A surface that mixes lysines and arginines with exposed leucines and a phenylalanine asks two things of a binder: to accommodate positive charge and to cover greasy side chains without stranding polar groups away from water. Such a site on the transcriptional repressor MprA was the target of a 79-residue minibinder. All structures and binding effects described here were predicted by computation, and none was measured.

Target sequence: MSLAREIKKKRPFDCPEQEAALNLRRTAGIVLEQHDRLFKRHGISSPLYNILRILRGNDGGLPCSEIGSQMVTRVPDTTRLIDRLERLGFVLRERGESDRRVVTVKITSAGLELLASLERPVMDLHKQSLGHLSESELADLNRLLTKARSASDDAAS

Starting binder: SFSGLSLAERRRVVEAALAVARDDDPPDDVSDEGAGRLIRLAAGGHEEVQDFFDRFVDRPEGPTDEDVEALFREVDANE

In silico complex, binder last:
Amino acid sequence: MSLAREIKKKRPFDCPEQEAALNLRRTAGIVLEQHDRLFKRHGISSPLYNILRILRGNDGGLPCSEIGSQMVTRVPDTTRLIDRLERLGFVLRERGESDRRVVTVKITSAGLELLASLERPVMDLHKQSLGHLSESELADLNRLLTKARSASDDAAS
Amino acid sequence: SFSGLSLAERRRVVEAALAVARDDDPPDDVSDEGAGRLIRLAAGGHEEVQDFFDRFVDRPEGPTDEDVEALFREVDANE
């Protein structure tokens, strides 16, 4: 079923770029809503989950600015999110041994256990959201989405 | 732990946990440890805690005192 039928559009799209942009907006909204429901049900948010994943992938820890640069989506205040995770017991801050001005953020054992517990539900979410696409269709989607935002990046530079 | 917490303290734990799930600012109090524990229970598959988050995370009026007491009855029963 096409987007035009889904939104009961009476006139043709103005251009193929318009149809594609509206399809991206609708699809992202559906996927993001499914993600938000999963994380809210588990008492955490998508940005907090993303930070924990980044820290698990960086065994020695990271400074706050580096965590922010690795986020999937930009967040306005990475430090505030890290403060929240620290208060909840999922991360900790350590000063460097050779340079005490350097502060790194590391995931705690409680944070690692939280991620381990979420592994199956998050995998199920990905399958629920996009598992009806074949591997080749997912590869095409990834390629086209990457191409779409590379042209936007080129225009901004 | 949750044993020994008053209803008021349990309500503050719940409100902090719901604020975290909403991506809101939680209150500045001792409820952060309790909120972290509820989050760990939900992530670990505790269905009553998960259902509580589903019911109340998007509701502006929040849980009643009876809702809070019912939650902690279920959480305490697992200990």
């Amino acid at each position: 079923m096409s987007l035009a039928r889904e939104i009961k559009k009476k006139r043709p799209f103005d251009c193929p770029e318009q149809e594609a942009a509206l399809n991206l907006r609708r699809t992202a909204g559906i996927v993001l809503e499914q993600h938000d429901r999963l994380f809210k049900r588990h008492g955490i948010s998508s940005p907090l989950y993303n930070i924990l994943r980044i820290l698990r992938g960086n065994d020695g820890g990271l400074p706050c600015s580096e965590i922010g640069s690795q986020m999937v989506t930009r967040v306005p205040d990475t430090t505030r999110l890290i403060d929240r995770l620290e208060r909840l017991g999922f991360v900790l801050r350590e000063r460097g041994e050779s340079d005490r001005r350097v502060v790194t953020v590391k995931i705690t054992s409680a944070g690692l256990e939280l991620l381990a517990s979420l592994e199956r539900p998050v995998m199920d979410l990905h399958k629920q959201s996009l598992g009806h696409l074949s591997e080749s269709e997912l590869a095409d989607l990834n390629r086209l989405l990457t191409k779409a935002r590379s042209a936007s990046d080129d225009a901004a530079s | 732990s949750f044993s020994g917490l008053s209803l008021a303290e349990r309500r503050r734990v719940v409100e902090a946990a719901l604020a975290v799930a909403r991506d809101d600012d939680p209150p500045d109090d001792v409820s952060d440890e309790g909120a972290g524990r509820l989050i760990r229970l939900a992530a670990g598959g505790h269905e009553e805690v998960q259902d509580f988050f589903d019911r109340f995370v998007d509701r502006p009026e929040g849980p009643t005192d009876e809702d809070v007491e019912a939650l902690f009855r279920e959480v305490d029963a697992n200990e």

Each variant was compared with its parent, the best design up to that point.

The first variant was I39V/Q50A. Binder I39 lay against target G43, L88, F90 and L114, while Q50 hydrogen-bonded to target R41 and H42. The result was a predicted loss. V39 no longer reached L88 and A50 made no hydrogen bonds; either could have outweighed a new salt bridge from binder E47 to R41.

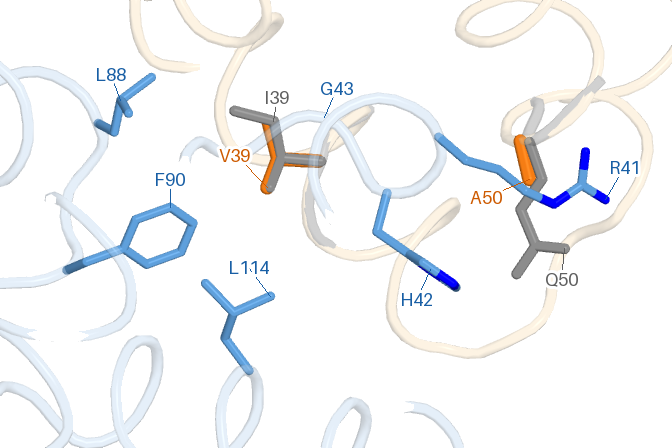
I39V/Q50A near target R41, H42, L88 and F90, with old side chains gray, new ones orange and target residues blue. Here and below, any dashes link polar atoms that lie close in one sampled model; the text counts only contacts that most of the models share.

In A17N/A43T/D58A, the original A17 grazed target G43, A43 touched target L118, and D58 paired with target K40. This variant was predicted to bind more weakly. Although T43 added contacts with target H42 and L114, the K40 salt bridge vanished, a plausible cost.

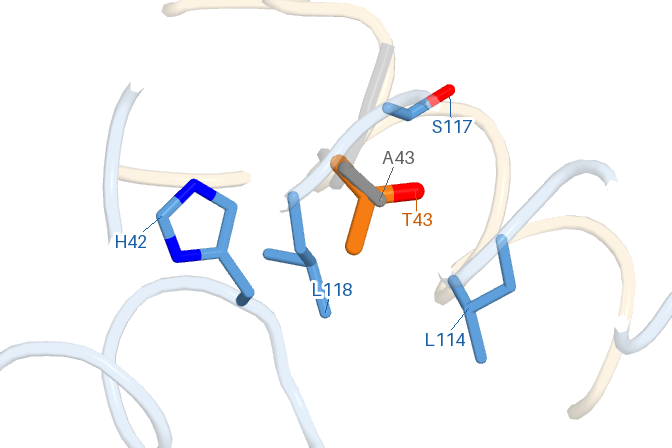
A43T beside target H42, L114 and L118.

A43F/D54W put aromatic rings where A43 met target L118 and D54 formed a salt bridge with target R41. A large predicted loss followed, and the complex could not be modelled reliably. Crowding at position 43 or removal of the acid may have been responsible.

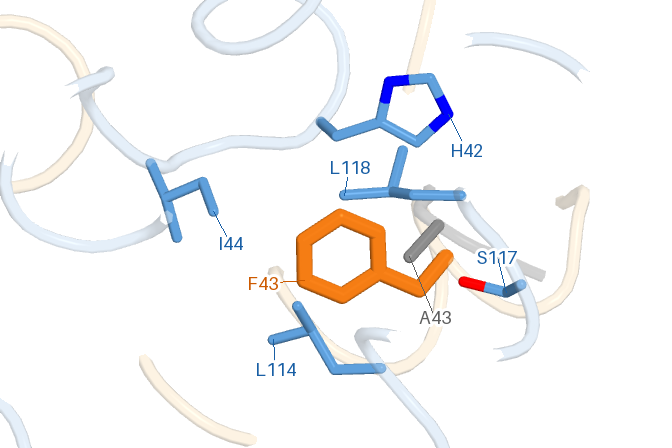
A43F among target H42, I44, L114 and L118.

A21L/D54N enlarged an alanine resting on target G43 and neutralized the same partner of R41. The predicted effect was strongly negative. With no trustworthy binding geometry, the cause was uncertain: leucine may not fit so near the target backbone, and asparagine keeps aspartate's shape without its charge.

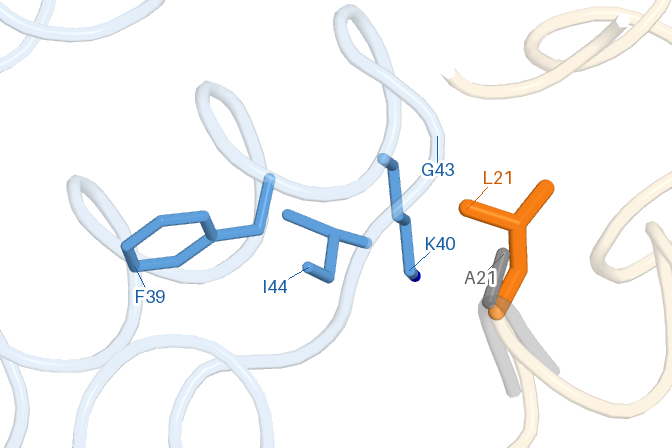
A21L near target K40, G43 and I44.

A42G/Q50R altered two neighbors of target H42: A42 leaned on it, and Q50 hydrogen-bonded to it and to target R41. The pair was expected to reduce affinity. G42 hardly reached H42, while R50 touched it without hydrogen bonding. Glycine may also have loosened the binder's second helix.

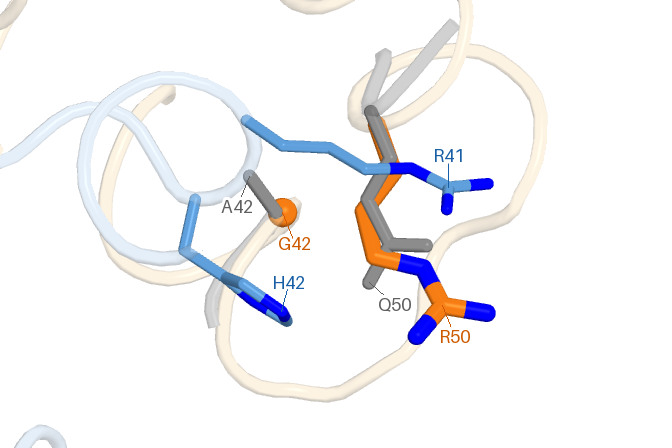
A42G/Q50R facing target R41 and H42.

In D29E/F53Q, loop residue D29 had no lasting target contact, whereas F53, on the third helix, covered target R41 and G43. Binding was predicted to be weaker. E29 remained unengaged and Q53 only skimmed the surface, suggesting that the ring's packing mattered more than a backbone hydrogen bond gained between binder A43 and target H42.

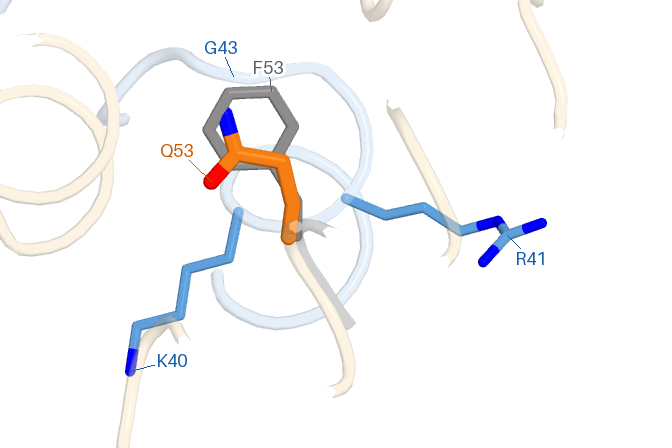
F53Q beside target K40, R41 and G43.

I39A/Q50L/D58R changed the isoleucine on the target's hydrophobic patch, the glutamine bonded to target R41 and H42, and the acid paired with target K40. The predicted effect was negative. A39 retained only target G43, and L50 packed without hydrogen bonds. R58 found salt bridges with target E33 and D36 but sat near the like-charged K40, so its new pairings probably came at a price.

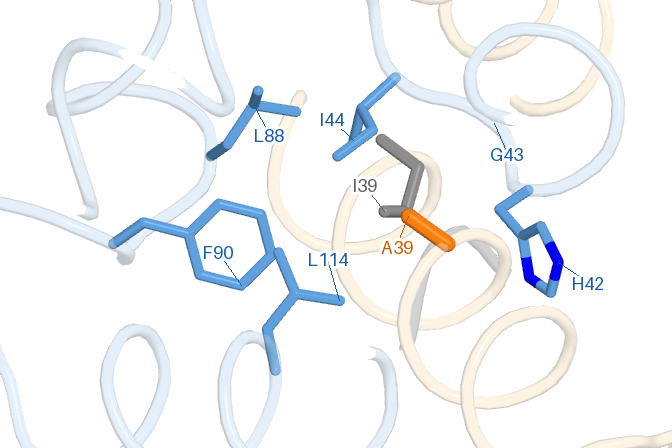
I39A opposite target G43, L88, F90 and L114.

D24W/D25I replaced two loop acids: D24 hydrogen-bonded through its backbone to target R84, and D25 bridged target R80 and R84. The variant was predicted to bind far more weakly and had no dependable docked arrangement. Losing negative charge beside these arginines was a likely contributor.

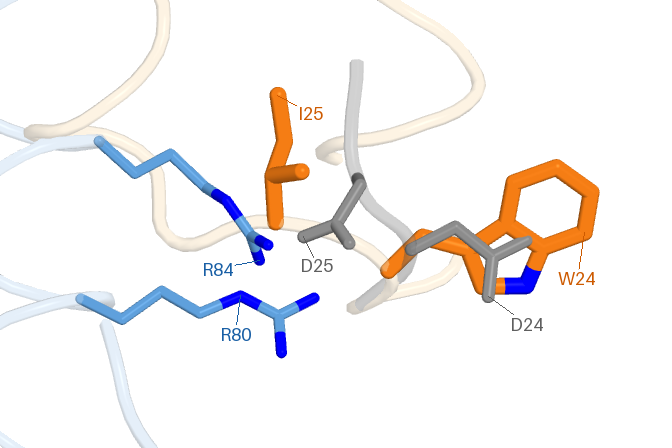
D24W/D25I laid onto the parent's pose, near target R80 and R84.

A43W/Q50W introduced tryptophans at the alanine touching target L118 and the glutamine bonded to target R41 and H42. The predicted loss was large, leaving the binder's placement uncertain. As with threonine and phenylalanine, position 43 may have lacked room, though it was never changed alone.

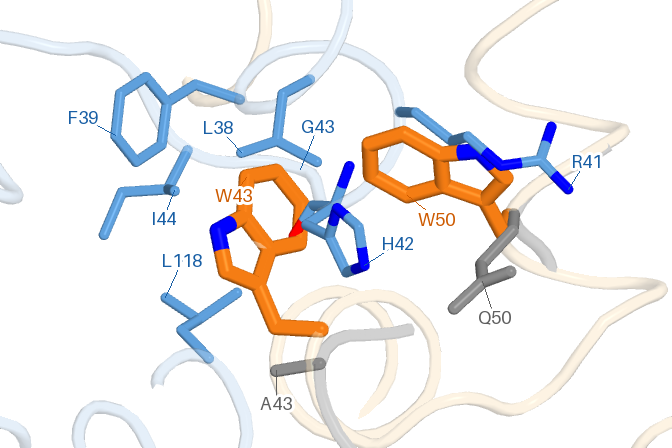
A43W/Q50W overlaid on the parent's pose, with target R41, H42 and L118.

In D23K/D54A, D23 had touched target S45 and paired with target R84, while D54 had paired with target R41. These replacements were expected to reduce affinity. K23 still met S45 and A54 just brushed R41, but both salt bridges were gone, again pointing to the value of acids here.

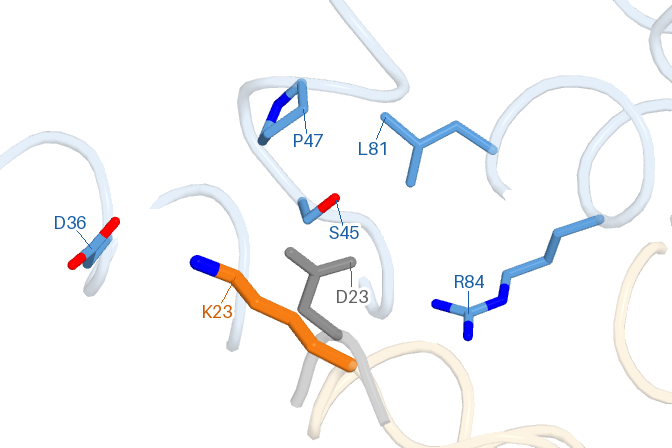
D23K near target S45, L81 and R84.

P27I/G44A changed a loop proline with no persistent target contact and a helical glycine that grazed target S117. Predicted binding was essentially unchanged, as were the contacts at both positions. The starting design remained the parent.

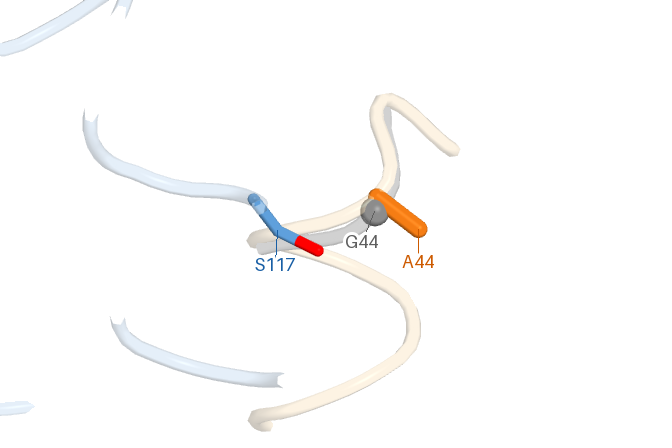
G44A next to target S117.

G44A/Q50N repeated that replacement near S117 and shortened the glutamine bonded to target R41 and H42. This brought a predicted gain, and the variant became the parent. N50 hydrogen-bonded to the backbone of R41, A44 still only grazed S117, and binder I39 lost contact with target L114. Since G44A had appeared in a neutral variant, the shorter amide was the likelier contributor, although it was not tested alone.

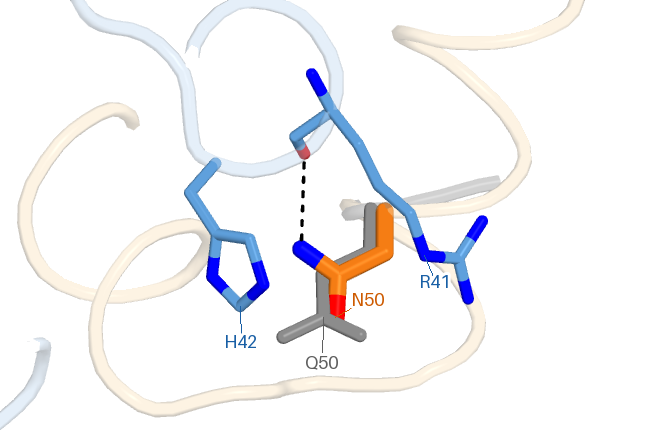
Q50N alongside target R41 and H42.

V20Q/R40F/A42L involved V20, against target R84 and L88; R40, against target F90; and A42, which touched target H42 and bonded to it through the backbone. The predicted effect was strongly negative, with no reliable complex to inspect. A polar group beside L88 or extra bulk beside H42 could have disrupted the fit.

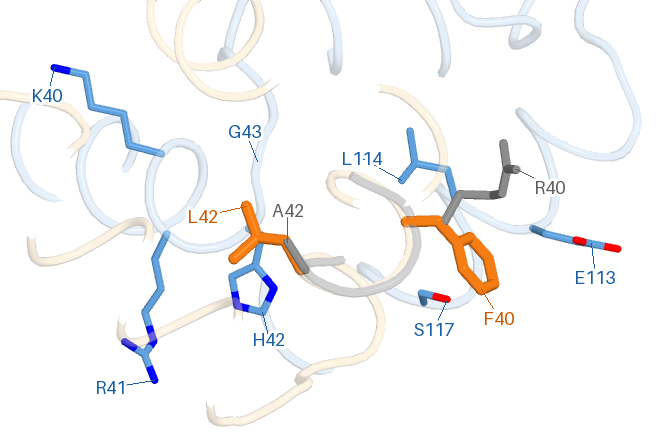
R40F/A42L placed on the parent's pose, near target H42, E113 and L114.

In P26I/G36A, P26 had only brushed target R84, and G36 had scarcely reached target L88 and F90. The variant was predicted to bind more tightly, and both replacements were carried forward. I26 packed against target R84 and R87, the backbones of I26 and P27 hydrogen-bonded to R87, and A36 settled on L88. Binder D23 also gained a hydrogen bond to target S45, though V20 left R84. The pair probably filled loosely packed space while letting the loop adjust.

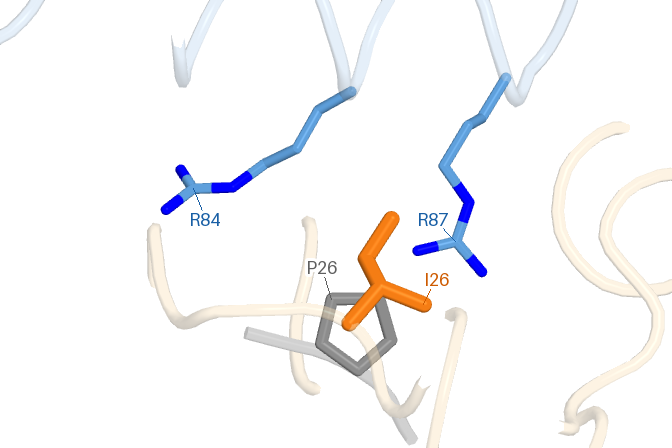
P26I beside target R84 and R87.

R40I/E48A replaced an arginine lying on target F90 and a glutamate with no stable target partner. No appreciable change in affinity was predicted, so the parent was kept. I40 maintained the F90 contact, suggesting that it needed no charge, and A48 stayed unengaged.

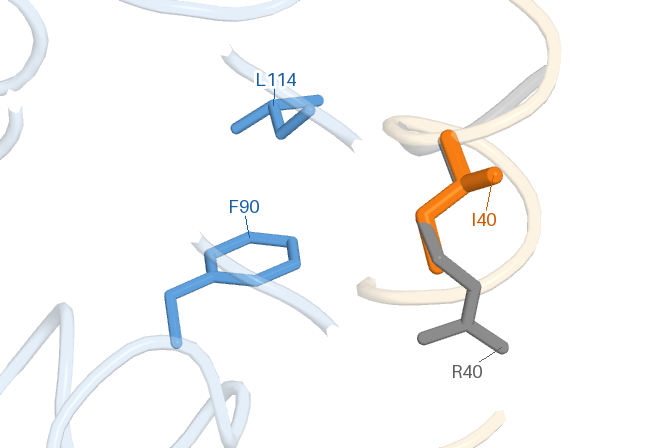
R40I near target F90 and L114.

G34H/R40I/E69D combined the same replacement at the F90 contact with changes to G34 and E69, neither of which consistently touched the target. The predicted effect was positive, making this the new parent. I40 again lay on F90, H34 and D69 found no steady partners, and binder I39 lost its contact with target G43. These contacts did not explain the gain.

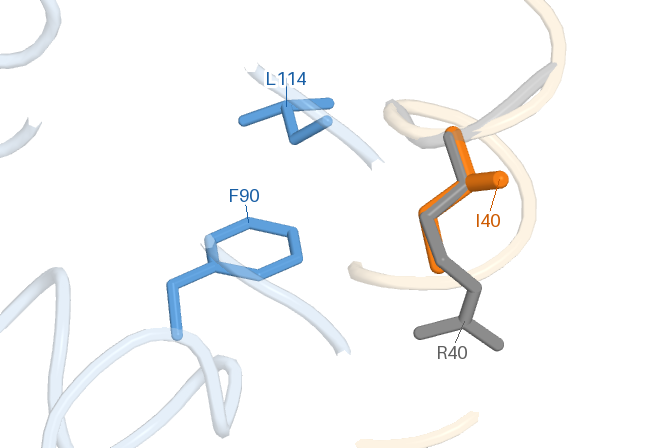
R40I in this variant, with target F90 and L114.

A21R/D25F changed the alanine against target K40 and G43 and the acid bridging target R80 and R84. It was expected to reduce affinity sharply. R21 added a hydrogen bond to the K40 backbone, but F25 merely rested on R80, and binder D23 lost hold of target S45. Packing apparently could not substitute for the loop's salt bridges.

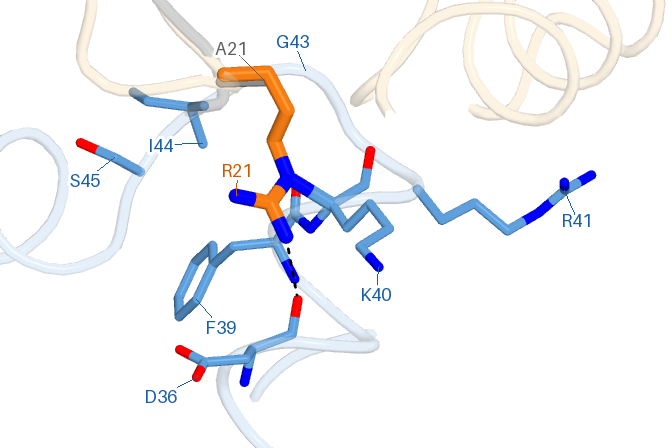
A21R near target K40, G43 and S45.

In A17M/D23M, A17 had lightly touched target G43, while D23 had a hydrogen bond to target S45 and a salt bridge with target R84. Much weaker binding was predicted. M17 made no lasting contact. M23 spread over target S45, P47 and L81 and kept a backbone bond to R84, but the added surface seemingly did not repay the lost polar interactions.

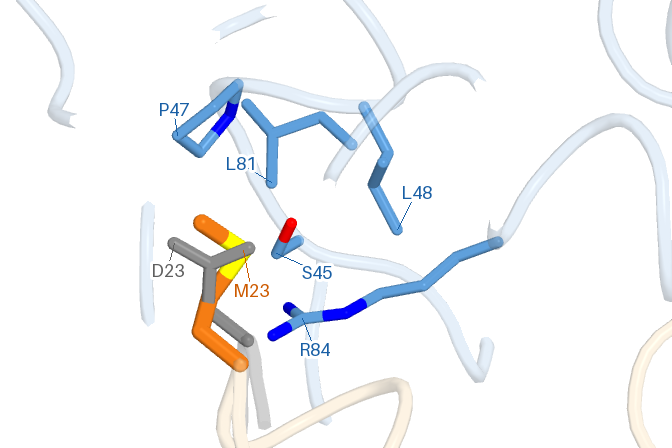
D23M among target S45, P47, L81 and R84.

D32T/I39L/D54P altered the acids paired with target R87 and R41, along with the isoleucine on target L88 and F90. The outcome was a large predicted loss. T32 bonded to the R87 backbone and L39 preserved the hydrophobic contacts, but both salt bridges disappeared. Binder D51 and F53 also lost their interactions with R41, consistent with proline distorting the third helix.

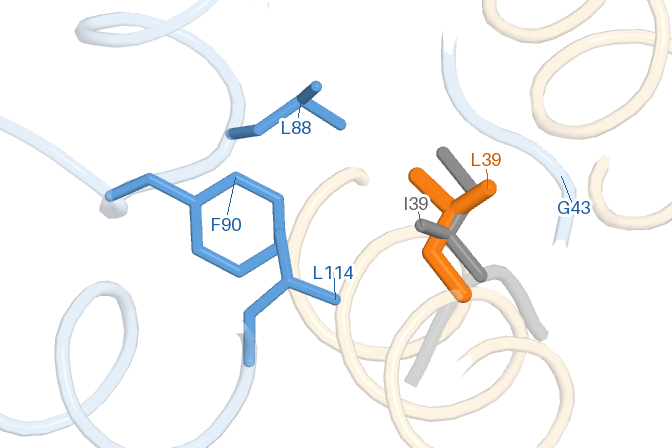
I39L against target G43, L88, F90 and L114.

The best design overall carried P26I/G34H/G36A/R40I/G44A/Q50N/E69D. It was predicted to bind far more tightly than the starting binder, with a confidently modelled interface.

Final binder: SFSGLSLAERRRVVEAALAVARDDDIPDDVSDEHAARLIILAAAGHEEVNDFFDRFVDRPEGPTDEDVDALFREVDANE

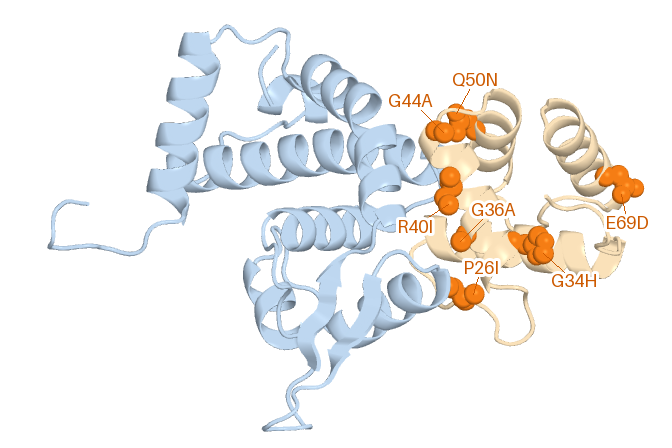
The final complex, with the target pale blue, the binder pale orange and side chains that differ from the start as orange spheres.

For this site, the predictions favored acids facing the target's basic residues: binder D23 at R84, D25 at R80 and R84, D32 at R87, D51 and D54 at R41, and D58 at K40. They favored aliphatic side chains at binder positions 20, 26, 36, 39 and 40, covering target L88 and F90, together with the ring of F53 and the short amide of N50 at target R41. Alanine remained the preferred residue at binder positions 21, 42 and 43, close to the target surface.

Variants that removed interface acids, trimmed I39, enlarged those alanines or put proline in the third helix were all predicted to bind more weakly, even when they made new contacts. Because replacements always came in groups, these preferences are inferences. Taken together, the predictions favored modest adjustments to packing and hydrogen bonding that left the salt bridges to the target's basic residues intact.